Q: The target is vacuolar protein sorting-associated protein 28 homolog 1 (VPS28-1) from Arabidopsis thaliana.

Target sequence: MEVKLWNDKREREMYENFAELYAIIKATEKLEKAYIRDLISPSEYETECQKLIVHFKTLSASLKDMVPNIERFAETYKMDCSAAVYRLVTSGVPATVEHRAAASASTSSSASVVAECVQNFITSMDSLKLNMVAVDQVYPLLSDLSASLNKLSILPPDFEGKIKMKEWLLRLSKMGASDELTEQQARQLHFDLESSYNSFMAALPNAGN

Starting antibody Fv: VH: QVQLVQSGAEVKKPGASVKVSCKASGYTFRRYGINWVRQAPGQGLEWMGWISALMGYTDYAQKVQGRVTMTADTSTSTAYMDLRSLRSDDTAVYYCARDREFAPYYGMDVWGQGTTVTVSS VL: DIVMTQTPLSLSVTPGQPASISCKSSQSLLHSDGKTYLYWYLQKPGQPPQLLIYEVSNRFSGVPDRFSGSGSGTDFTLKISRVEAEDVGIYYCMQSIRLPLTFGQGTKVEIK

In silico complex, binder last:
Amino acid sequence: MEVKLWNDKREREMYENFAELYAIIKATEKLEKAYIRDLISPSEYETECQKLIVHFKTLSASLKDMVPNIERFAETYKMDCSAAVYRLVTSGVPATVEHRAAASASTSSSASVVAECVQNFITSMDSLKLNMVAVDQVYPLLSDLSASLNKLSILPPDFEGKIKMKEWLLRLSKMGASDELTEQQARQLHFDLESSYNSFMAALPNAGN
Amino acid sequence: QVQLVQSGAEVKKPGASVKVSCKASGYTFRRYGINWVRQAPGQGLEWMGWISALMGYTDYAQKVQGRVTMTADTSTSTAYMDLRSLRSDDTAVYYCARDREFAPYYGMDVWGQGTTVTVSS
Amino acid sequence: DIVMTQTPLSLSVTPGQPASISCKSSQSLLHSDGKTYLYWYLQKPGQPPQLLIYEVSNRFSGVPDRFSGSGSGTDFTLKISRVEAEDVGIYYCMQSIRLPLTFGQGTKVEIK
């Protein structure tokens, strides 16, 4: 077997991932500017920003050894993307979510918990879209989500997301670690996550200050 | 064995050009930045610029801006520095040096042996 | 451009004695990422420079522990606890917080 084929494939993937990182940062900067200038609705902005954040987190994790510092990456290529770097690296959530989290919290620790919940919701939903359906892949995601929801005191104990995730964790605990969710189970879990996320966002006060 | 091997010494007249090569071995060439640094006789070190082997992005010192072109050939793992319109004060030893990371900021951990360029009328 | 100033420019040391080299920058080398972009190189006679210290105080692989770096902001120091014959050469500090990369003038270390 030719060593050349393996080297060419790895080098191509490195180039493509590096170029994609550049593209995500640029796209996020344009999106942030469009939002500030009222060129995009808050709903459309939030949806697109969430996609970019999730994609960024996946890509930056795979590039960690090559690009340990995203700020220096942006400086190296003179990207002039300070809003994107703040959004992707510092905040980790869309501006609309950040504003709602700030309004719902009297301390920075409460705002941090809200951001953790959003991150866990998005990670769980996107992992299912990538067909990560083995119990040992899904259980940790839902466990982290459930734990973060339980930290947030503004949510009632009977909040839909707490109940649904507890039910799923119980169901998964009865399965083997390498067992997979059926297609029907995966669709139901995705629906429950989306429904719970929408209820979570609706439970946050509007960002007025 | 990570190694940078440079082309041999050059003697040039004012107004000519020189192209110094820097062949890399023992590591993944595209992963690391390449700096070019020169040293005039009895003088200190002067940074000339760098190239991203992965992206082909370059940045040059202002003193040589407009006279220098840095390139990288990933198929041969070789970086090049082309300096044009040579002057007597371009007489120096020219080094290529690998950065520890993808950019020029993290320290030059591997250096070529140097290429002496002499510019005399 | 950030100016790097080394003192002394020349140092004559009795074997086994300590040596200390100062490097001052015209601007802070502390980046918002929490790192300080200051490096030390040694150029032995007839050789290319070699990396000694990265990011103020970290010894590069294979560098003896008699070499130590310290400092912060704009003021940095390289110390050699016991100078040996193989330590002869010219020592350079360098900043990389912003382009262009700039070096100090060099400190020539000799044995008495």
């Amino acid at each position: 077997m030719e060593v050349k084929l393996w080297n060419d494939k790895r080098e191509r993937e490195m180039y493509e991932n590096f170029a994609e990182l550049y593209a995500i940062i640029k796209a996020t900067e344009k999106l942030e500017k469009a939002y500030i200038r009222d060129l995009i609705s808050p709903s459309e902005y939030e949806t697109e920003c969430q996609k970019l954040i999730v994609h960024f987190k996946t890509l930056s994790a795979s590039l960690k050894d090559m690009v340990p510092n995203i700020e220096r990456f942006a400086e190296t290529y003179k990207m002039d993307c300070s809003a994107a770097v703040y959004r992707l690296v510092t905040s980790g959530v869309p501006a609309t979510v950040e504003h709602r989290a700030a309004a719902s919290a009297s301390t920075s620790s409460s705002a941090s918990v809200v951001a953790e919940c959003v991150q866990n919701f998005i990670t769980s939903m996107d992992s299912l879209k990538l067909n990560m359906v083995a119990v040992d892949q899904v259980y940790p995601l839902l466990s982290d989500l459930s734990a973060s929801l339980n930290k947030l005191s503004i949510l009632p104990p009977d909040f839909e997301g707490k109940i649904k995730m507890k039910e799923w964790l119980l169901r998964l605990s009865k399965m083997g670690a390498s067992d997979e969710l059926t297609e029907q189970q995966a669709r139901q879990l995705h629906f429950d996550l989306e429904s719970s996320y929408n209820s979570f966002m609706a439970a946050l006060p509007n960002a007025g200050n | 064995q990570v190694q940078l091997v440079q082309s041999g010494a050059e003697v040039k007249k004012p107004g000519a050009s020189v192209k110094v090569s820097c062949k890399a071995s023992g590591y993944t060439f595209r992963r690391y930045g390449i700096n070019w640094v020169r040293q005039a006789p009895g003088q200190g070190l002067e940074w000339m610029g760098w190239i991203s082997a992965l992206m082909g992005y370059t940045d040059y010192a202002q003193k040589v801006q407009g006279r220098v072109t840095m390139t990288a050939d990933t198929s041969t793992s070789t970086a090049y520095m082309d300096l044009r319109s040579l002057r007597s004060d371009d007489t120096a030893v020219y080094y290529c040096a690998r950065d520890r990371e993808f950019a020029p900021y993290y320290g030059m951990d591997v250096w070529g042996q140097g290429t002496t360029v002499t510019v005399s009328s | 451009d950030i100016v790097m100033t080394q003192t002394p420019l020349s140092l004559s040391v009795t074997p086994g004695q300590p040596a200390s080299i100062s490097c001052k920058s015209s601007q802070s080398l502390l980046h918002s990422d929490g790192k300080t972009y200051l490096y030390w190189y040694l150029q032995k006679p007839g050789q290319p420079p070699q990396l000694l210290i990265y990011e103020v105080s970290n010894r590069f692989s294979g560098v003896p522990d008699r070499f130590s770096g310290s400092g912060s902001g704009t003021d940095f120091t390289l110390k050699i606890s016991r100078v040996e014959a193989e330590d002869v050469g010219i020592y350079y500090c360098m900043q990389s917080i912003r382009l262009p990369l700039t070096f100090g003038q060099g400190t020539k270390v000799e044995i008495k």

A: Every structure and every effect on binding described here is a computed prediction, not a measurement.

Q: With each chain numbered sequentially, the first candidate is heavy M55→D/Y106→E. The starting design has no reliable pose, so neither old residue has known contacts. Is binding predicted to be tighter or looser?

A: Looser than for the start, which remains the reference, meaning the best design so far. This candidate has no reliable pose either, so contacts cannot explain the decline, and neither swap can be singled out.

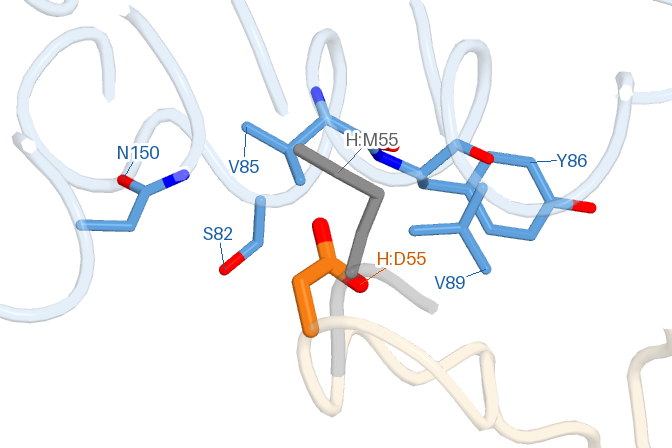
Heavy M55→D, with the old binder laid onto the new pose, showing the old side chain in gray, the new one in orange and target S82, V85, Y86, V89 and N150 in blue. Throughout, dashed lines are the polar contacts of just the one model drawn; a bond that most other predictions lack is treated as absent in the text.

Q: Again from the start, with no old contacts to go on, what's the verdict on heavy M55→E/light R98→K?

A: Favourable: predicted binding improves greatly, and this becomes the reference. The antibody now has a defined pose, in which heavy E55 lies against target Y77 and hydrogen-bonds to it. Light K98 makes no lasting contact with the target. A carboxylate is a much better partner for a tyrosine hydroxyl than methionine is, which may help anchor the loop. The swaps arrive together, though, so the gain belongs to the pair.

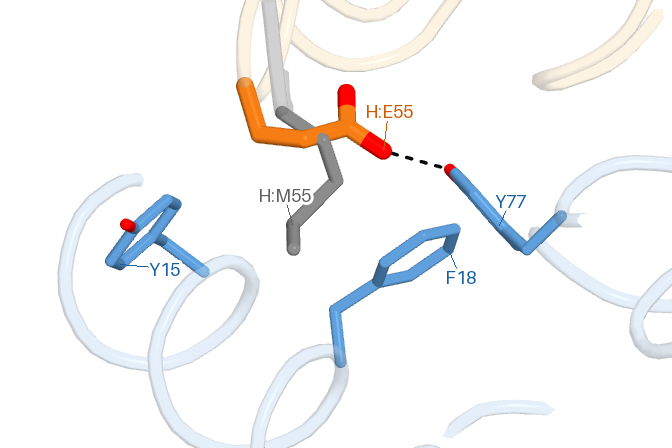
Heavy M55→E, with target Y15, F18 and Y77.

Q: Heavy F102, in CDR-H3, nestles among target F18, M66, V67, F73, T76 and Y77. Is heavy F102→L an upgrade or a downgrade?

A: Neither; it is predicted to be a sideways move, and the reference keeps phenylalanine. Leucine reaches only target F18, which heavy E55 now also touches. Heavy R30 loses its salt bridge to target E11, and heavy Y57 its hydrogen bond to target K78. A smaller hydrophobic residue seems tolerable here, although the contacts do not explain why those losses cost so little.

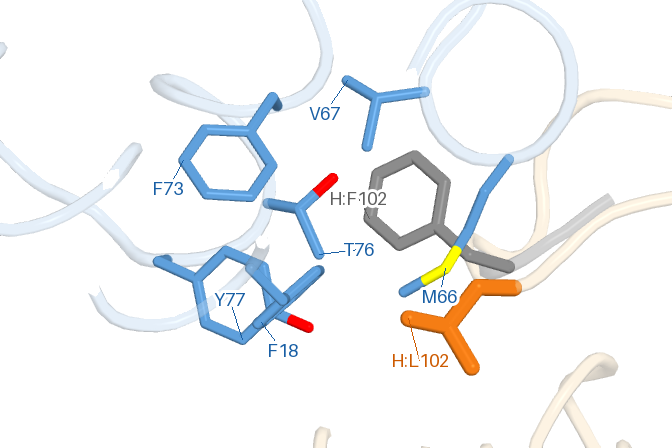
Heavy F102→L, with target F18, M66, V67, F73, T76 and Y77.

Q: Heavy S52, in CDR-H2, only grazes target Y77, while light K98, in CDR-L3, has no consistent target partner. Is binding diminished with heavy S52→H/light K98→R?

A: Yes, predicted binding is sharply diminished, and neither swap is kept. The antibody can no longer be placed with confidence. Histidine may be too bulky for the space serine occupies, but the return of the light-chain arginine could also be responsible.

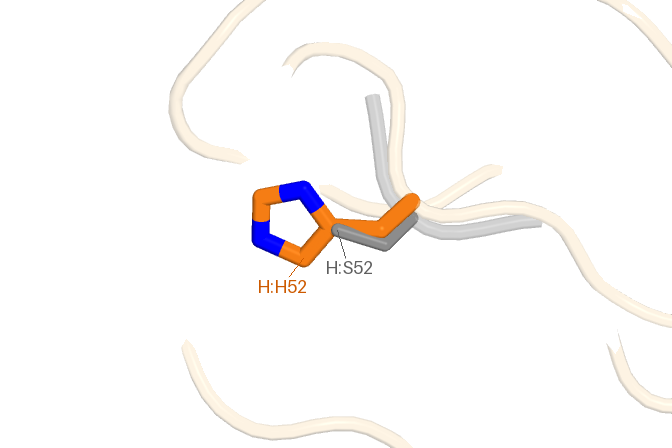
Heavy S52→H, with the old binder laid onto the new pose and no target residue near enough to draw.

Q: Starting from the same serine by target Y77 and the same lysine, does heavy S52→Y/light K98→R compromise recognition?

A: Yes, modelled recognition is severely compromised, so the reference stands. Again no dependable pose emerges. Another ring at heavy 52 fits the crowding idea, but both candidates also restore light R98, and every design so far with that arginine lacks a settled pose. The two explanations cannot be separated.

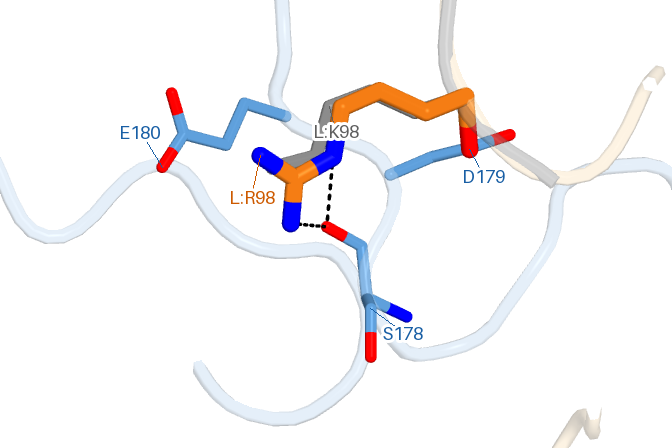
Light K98→R, with the old binder laid onto the new pose and target S178, D179 and E180 drawn.

Q: Heavy E101, in CDR-H3, rests against target P68. Suppose heavy E101→N goes in: what happens to binding?

A: Predicted binding increases, and the swap joins the reference. Heavy N101 hydrogen-bonds to the backbone of target D65 and contacts target M66, while heavy L54 picks up target M14. Asparagine can donate a hydrogen bond to a backbone carbonyl, which charged glutamate cannot. Removing a negative charge near target D65 may help too.

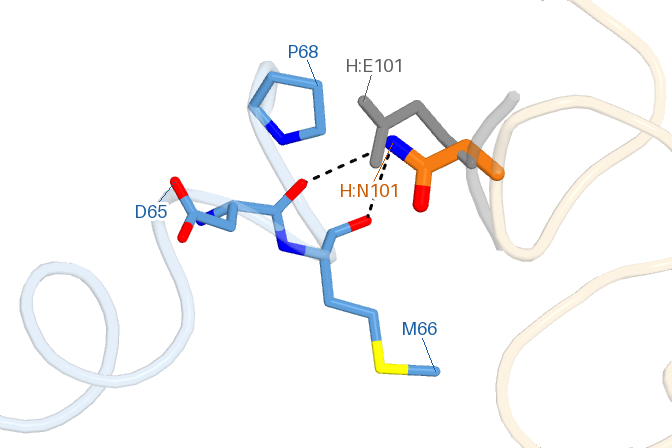
Heavy E101→N, with target D65, M66 and P68.

Q: Light Y37, in CDR-L1, lies against target R72. Does the light Y37→I candidate bind more tightly or more loosely?

A: More loosely than the reference, by prediction, so tyrosine stays. Isoleucine hardly reaches target R72, and the hydrogen bonds from heavy Y57 and Y105 to target T76 disappear. Heavy L54 shifts from target M14 to M66, and heavy N101 and F102 gain some packing. A broad aromatic ring probably supports the arginine better than a short, branched side chain does.

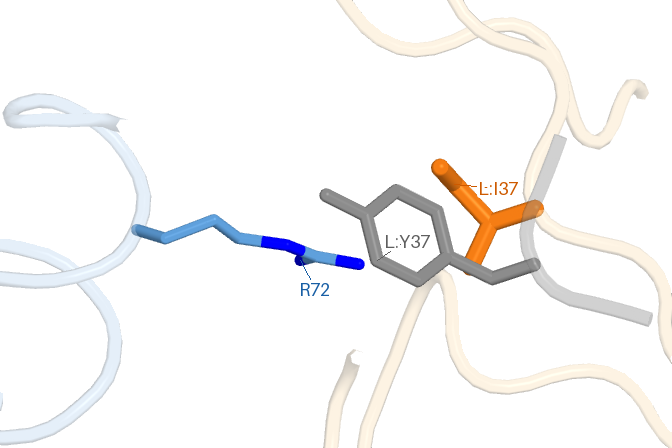
Light Y37→I, with target R72.

Q: Heavy R31, in CDR-H1, contacts target M66. What's the verdict on heavy R31→M?

A: Unfavourable, with weaker computed binding, so arginine is retained. Methionine settles against target R10, E11 and M14 instead. Heavy N101 loses its hydrogen bond to the backbone of target D65, and heavy Y57 loses those to target T76 and K78. The new packing apparently fails to repay the disturbance to these polar contacts.

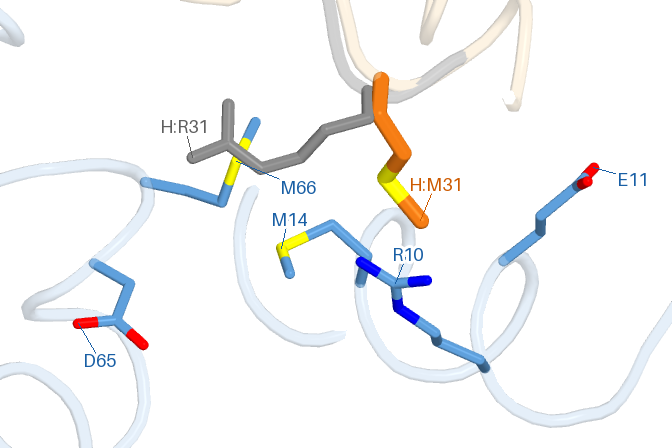
Heavy R31→M, with target R10, E11, M14, D65 and M66.

Q: Light D33, in CDR-L1, sits against target N69, a loop residue. Is light D33→N an upgrade or a downgrade?

A: A large predicted downgrade, and it is not carried forward. The pose becomes uncertain, leaving no new contacts to interpret. Asparagine is nearly the same size as aspartate, so the negative charge or the pattern of hydrogen-bond acceptors is probably what matters.

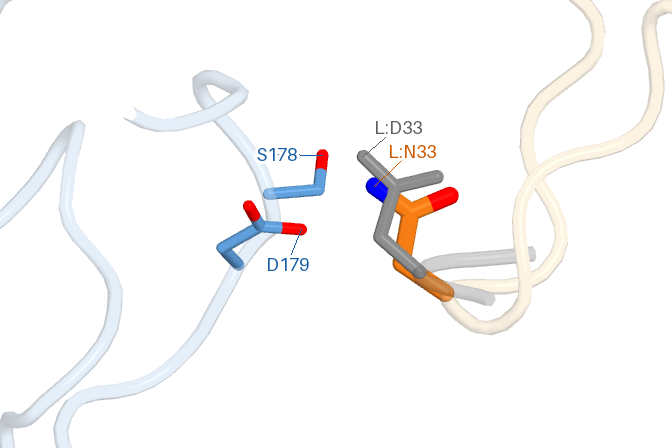
Light D33→N, with the old binder laid onto the new pose and target S178 and D179 drawn.

Q: Heavy D59, in CDR-H2, forms a salt bridge with target K78. Is binding diminished with heavy D59→K?

A: Yes, it is expected to be greatly diminished, and the reference is unchanged. The new lysine touches target T76 and hydrogen-bonds to its backbone, but sits close to target K78. Contacts also rearrange around heavy R30, R31, L54 and E55. Turning an attraction into a repulsion between two lysines is the likeliest cause.

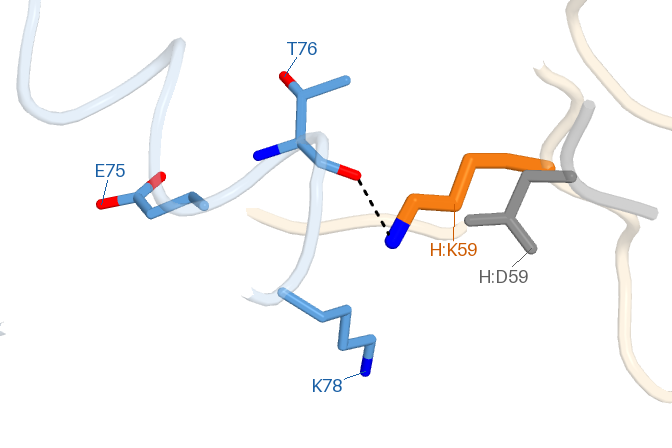
Heavy D59→K, with target E75, T76 and K78.

Q: Heavy A103, in CDR-H3, just brushes target T76. Does heavy A103→L compromise recognition?

A: No, predicted recognition improves, making this the new reference. Leucine fits against target R72, F73 and T76, along one helix. It probably fills space that alanine leaves empty, and that seems to outweigh heavy Y57 losing its hydrogen bonds to target T76 and K78 and heavy F102 losing touch with target V67.

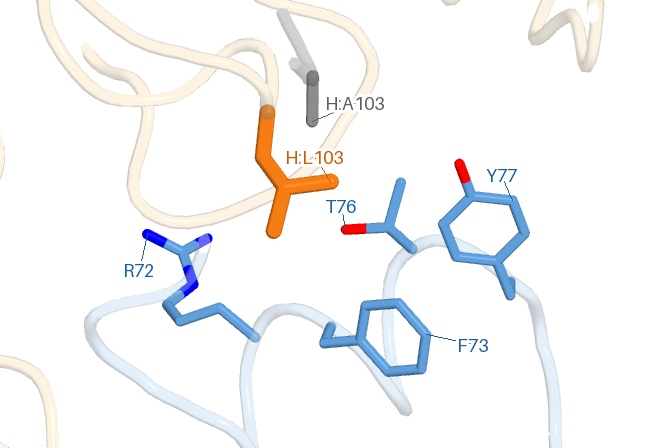
Heavy A103→L, with target R72, F73, T76 and Y77.

Q: Heavy L54, in CDR-H2, leans on target Y15 and F18, and light S32, in CDR-L1, hydrogen-bonds to target E71. What happens to binding with heavy L54→F/light S32→N?

A: Modelled binding decreases, and both swaps are left behind. Heavy F54 spreads across target M14, Y15, F18 and M66, and both its backbone and heavy R30 hydrogen-bond to target Y15. However, light N32 only skims target E71, and heavy Y105 loses its packing against target T76. The lost serine bond may outweigh the added contacts, or the larger ring may shift the fit; neither swap is seen alone.

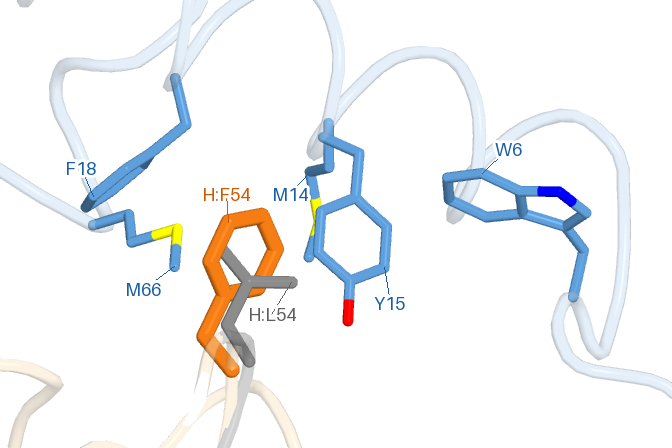
Heavy L54→F, with target W6, M14, Y15, F18 and M66.

Q: Heavy T28, in CDR-H1, makes only glancing contact with target E11. Does heavy T28→I make binding tighter or looser?

A: Neither; it is predicted to bind about as well, and the reference keeps threonine. Isoleucine is similarly marginal to target E11. Heavy R30 gains a hydrogen bond to the backbone of target L5, and light H31 meets target E71, without evident benefit. This position probably lies at the rim of the interface.

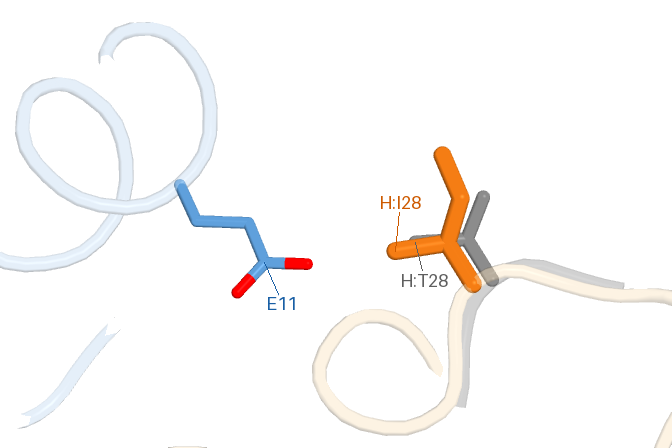
Heavy T28→I, with target E11.

Q: Light H31, in CDR-L1, rests on target R72. What's the verdict on light H31→Y?

A: Mildly favourable: predicted binding improves slightly, and the swap enters the reference. Tyrosine keeps the contact with target R72, extends to target E71 and E75, and hydrogen-bonds to the latter. Its longer reach and terminal hydroxyl plausibly suit this charged stretch of helix.

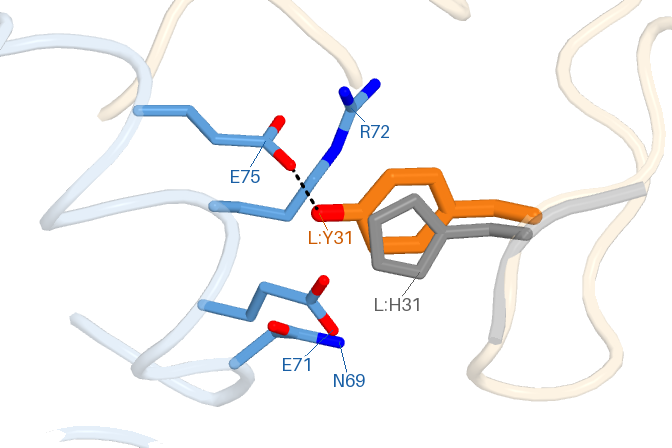
Light H31→Y, with target N69, E71, R72 and E75.

Q: Which design ranks highest overall?

A: The one carrying heavy M55→E/E101→N/A103→L and light H31→Y/R98→K. It is predicted to bind far better than the start, with a confidently modelled interface.

Its sequence: VH: QVQLVQSGAEVKKPGASVKVSCKASGYTFRRYGINWVRQAPGQGLEWMGWISALEGYTDYAQKVQGRVTMTADTSTSTAYMDLRSLRSDDTAVYYCARDRNFLPYYGMDVWGQGTTVTVSS VL: DIVMTQTPLSLSVTPGQPASISCKSSQSLLYSDGKTYLYWYLQKPGQPPQLLIYEVSNRFSGVPDRFSGSGSGTDFTLKISRVEAEDVGIYYCMQSIKLPLTFGQGTKVEIK

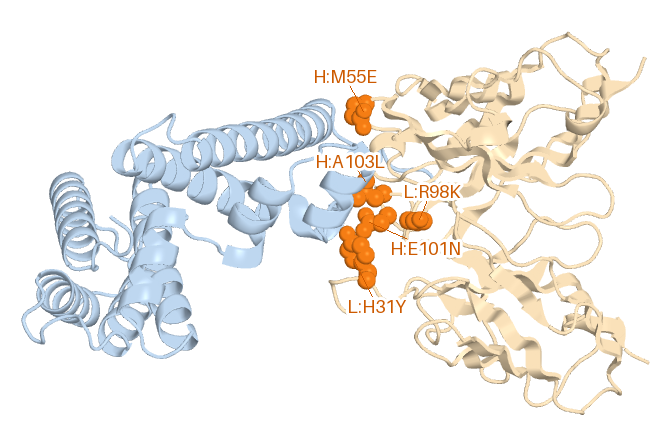
The whole final complex, with the target in pale blue, the binder in pale orange and side chains that differ from the start as orange spheres.

Q: What does this target want from a binder?

A: The predictions favour a hydrophobic centre surrounded by matched polar groups. Heavy L54 covers target M14, Y15 and F18; heavy F102 meets target F18, M66 and Y77; and heavy L103 lies along target R72, F73 and T76. Leucine does about as well as phenylalanine at heavy 102, and better than alanine at heavy 103.

Around that centre, they favour an acid at heavy 59 facing target K78, and asparagine at heavy 101 and arginine at heavy 31 to bond with the backbone of target D65. Heavy E55, which bonds to target Y77, is favoured as a pair with light K98. In the light chain, tyrosines at 31 and 37 suit the region around target R72, while light D33 and S32 hydrogen-bond to target N69 and E71 respectively.

They weigh most heavily against a positive charge at heavy 59, asparagine at light 33, and a ring at heavy 52 combined with arginine at light 98. Methionine at heavy 31, isoleucine at light 37 and the pairs heavy M55→D/Y106→E and heavy L54→F/light S32→N are also disfavoured. Added packing does not reliably improve predicted binding, so it needs weighing against the polar contacts it displaces.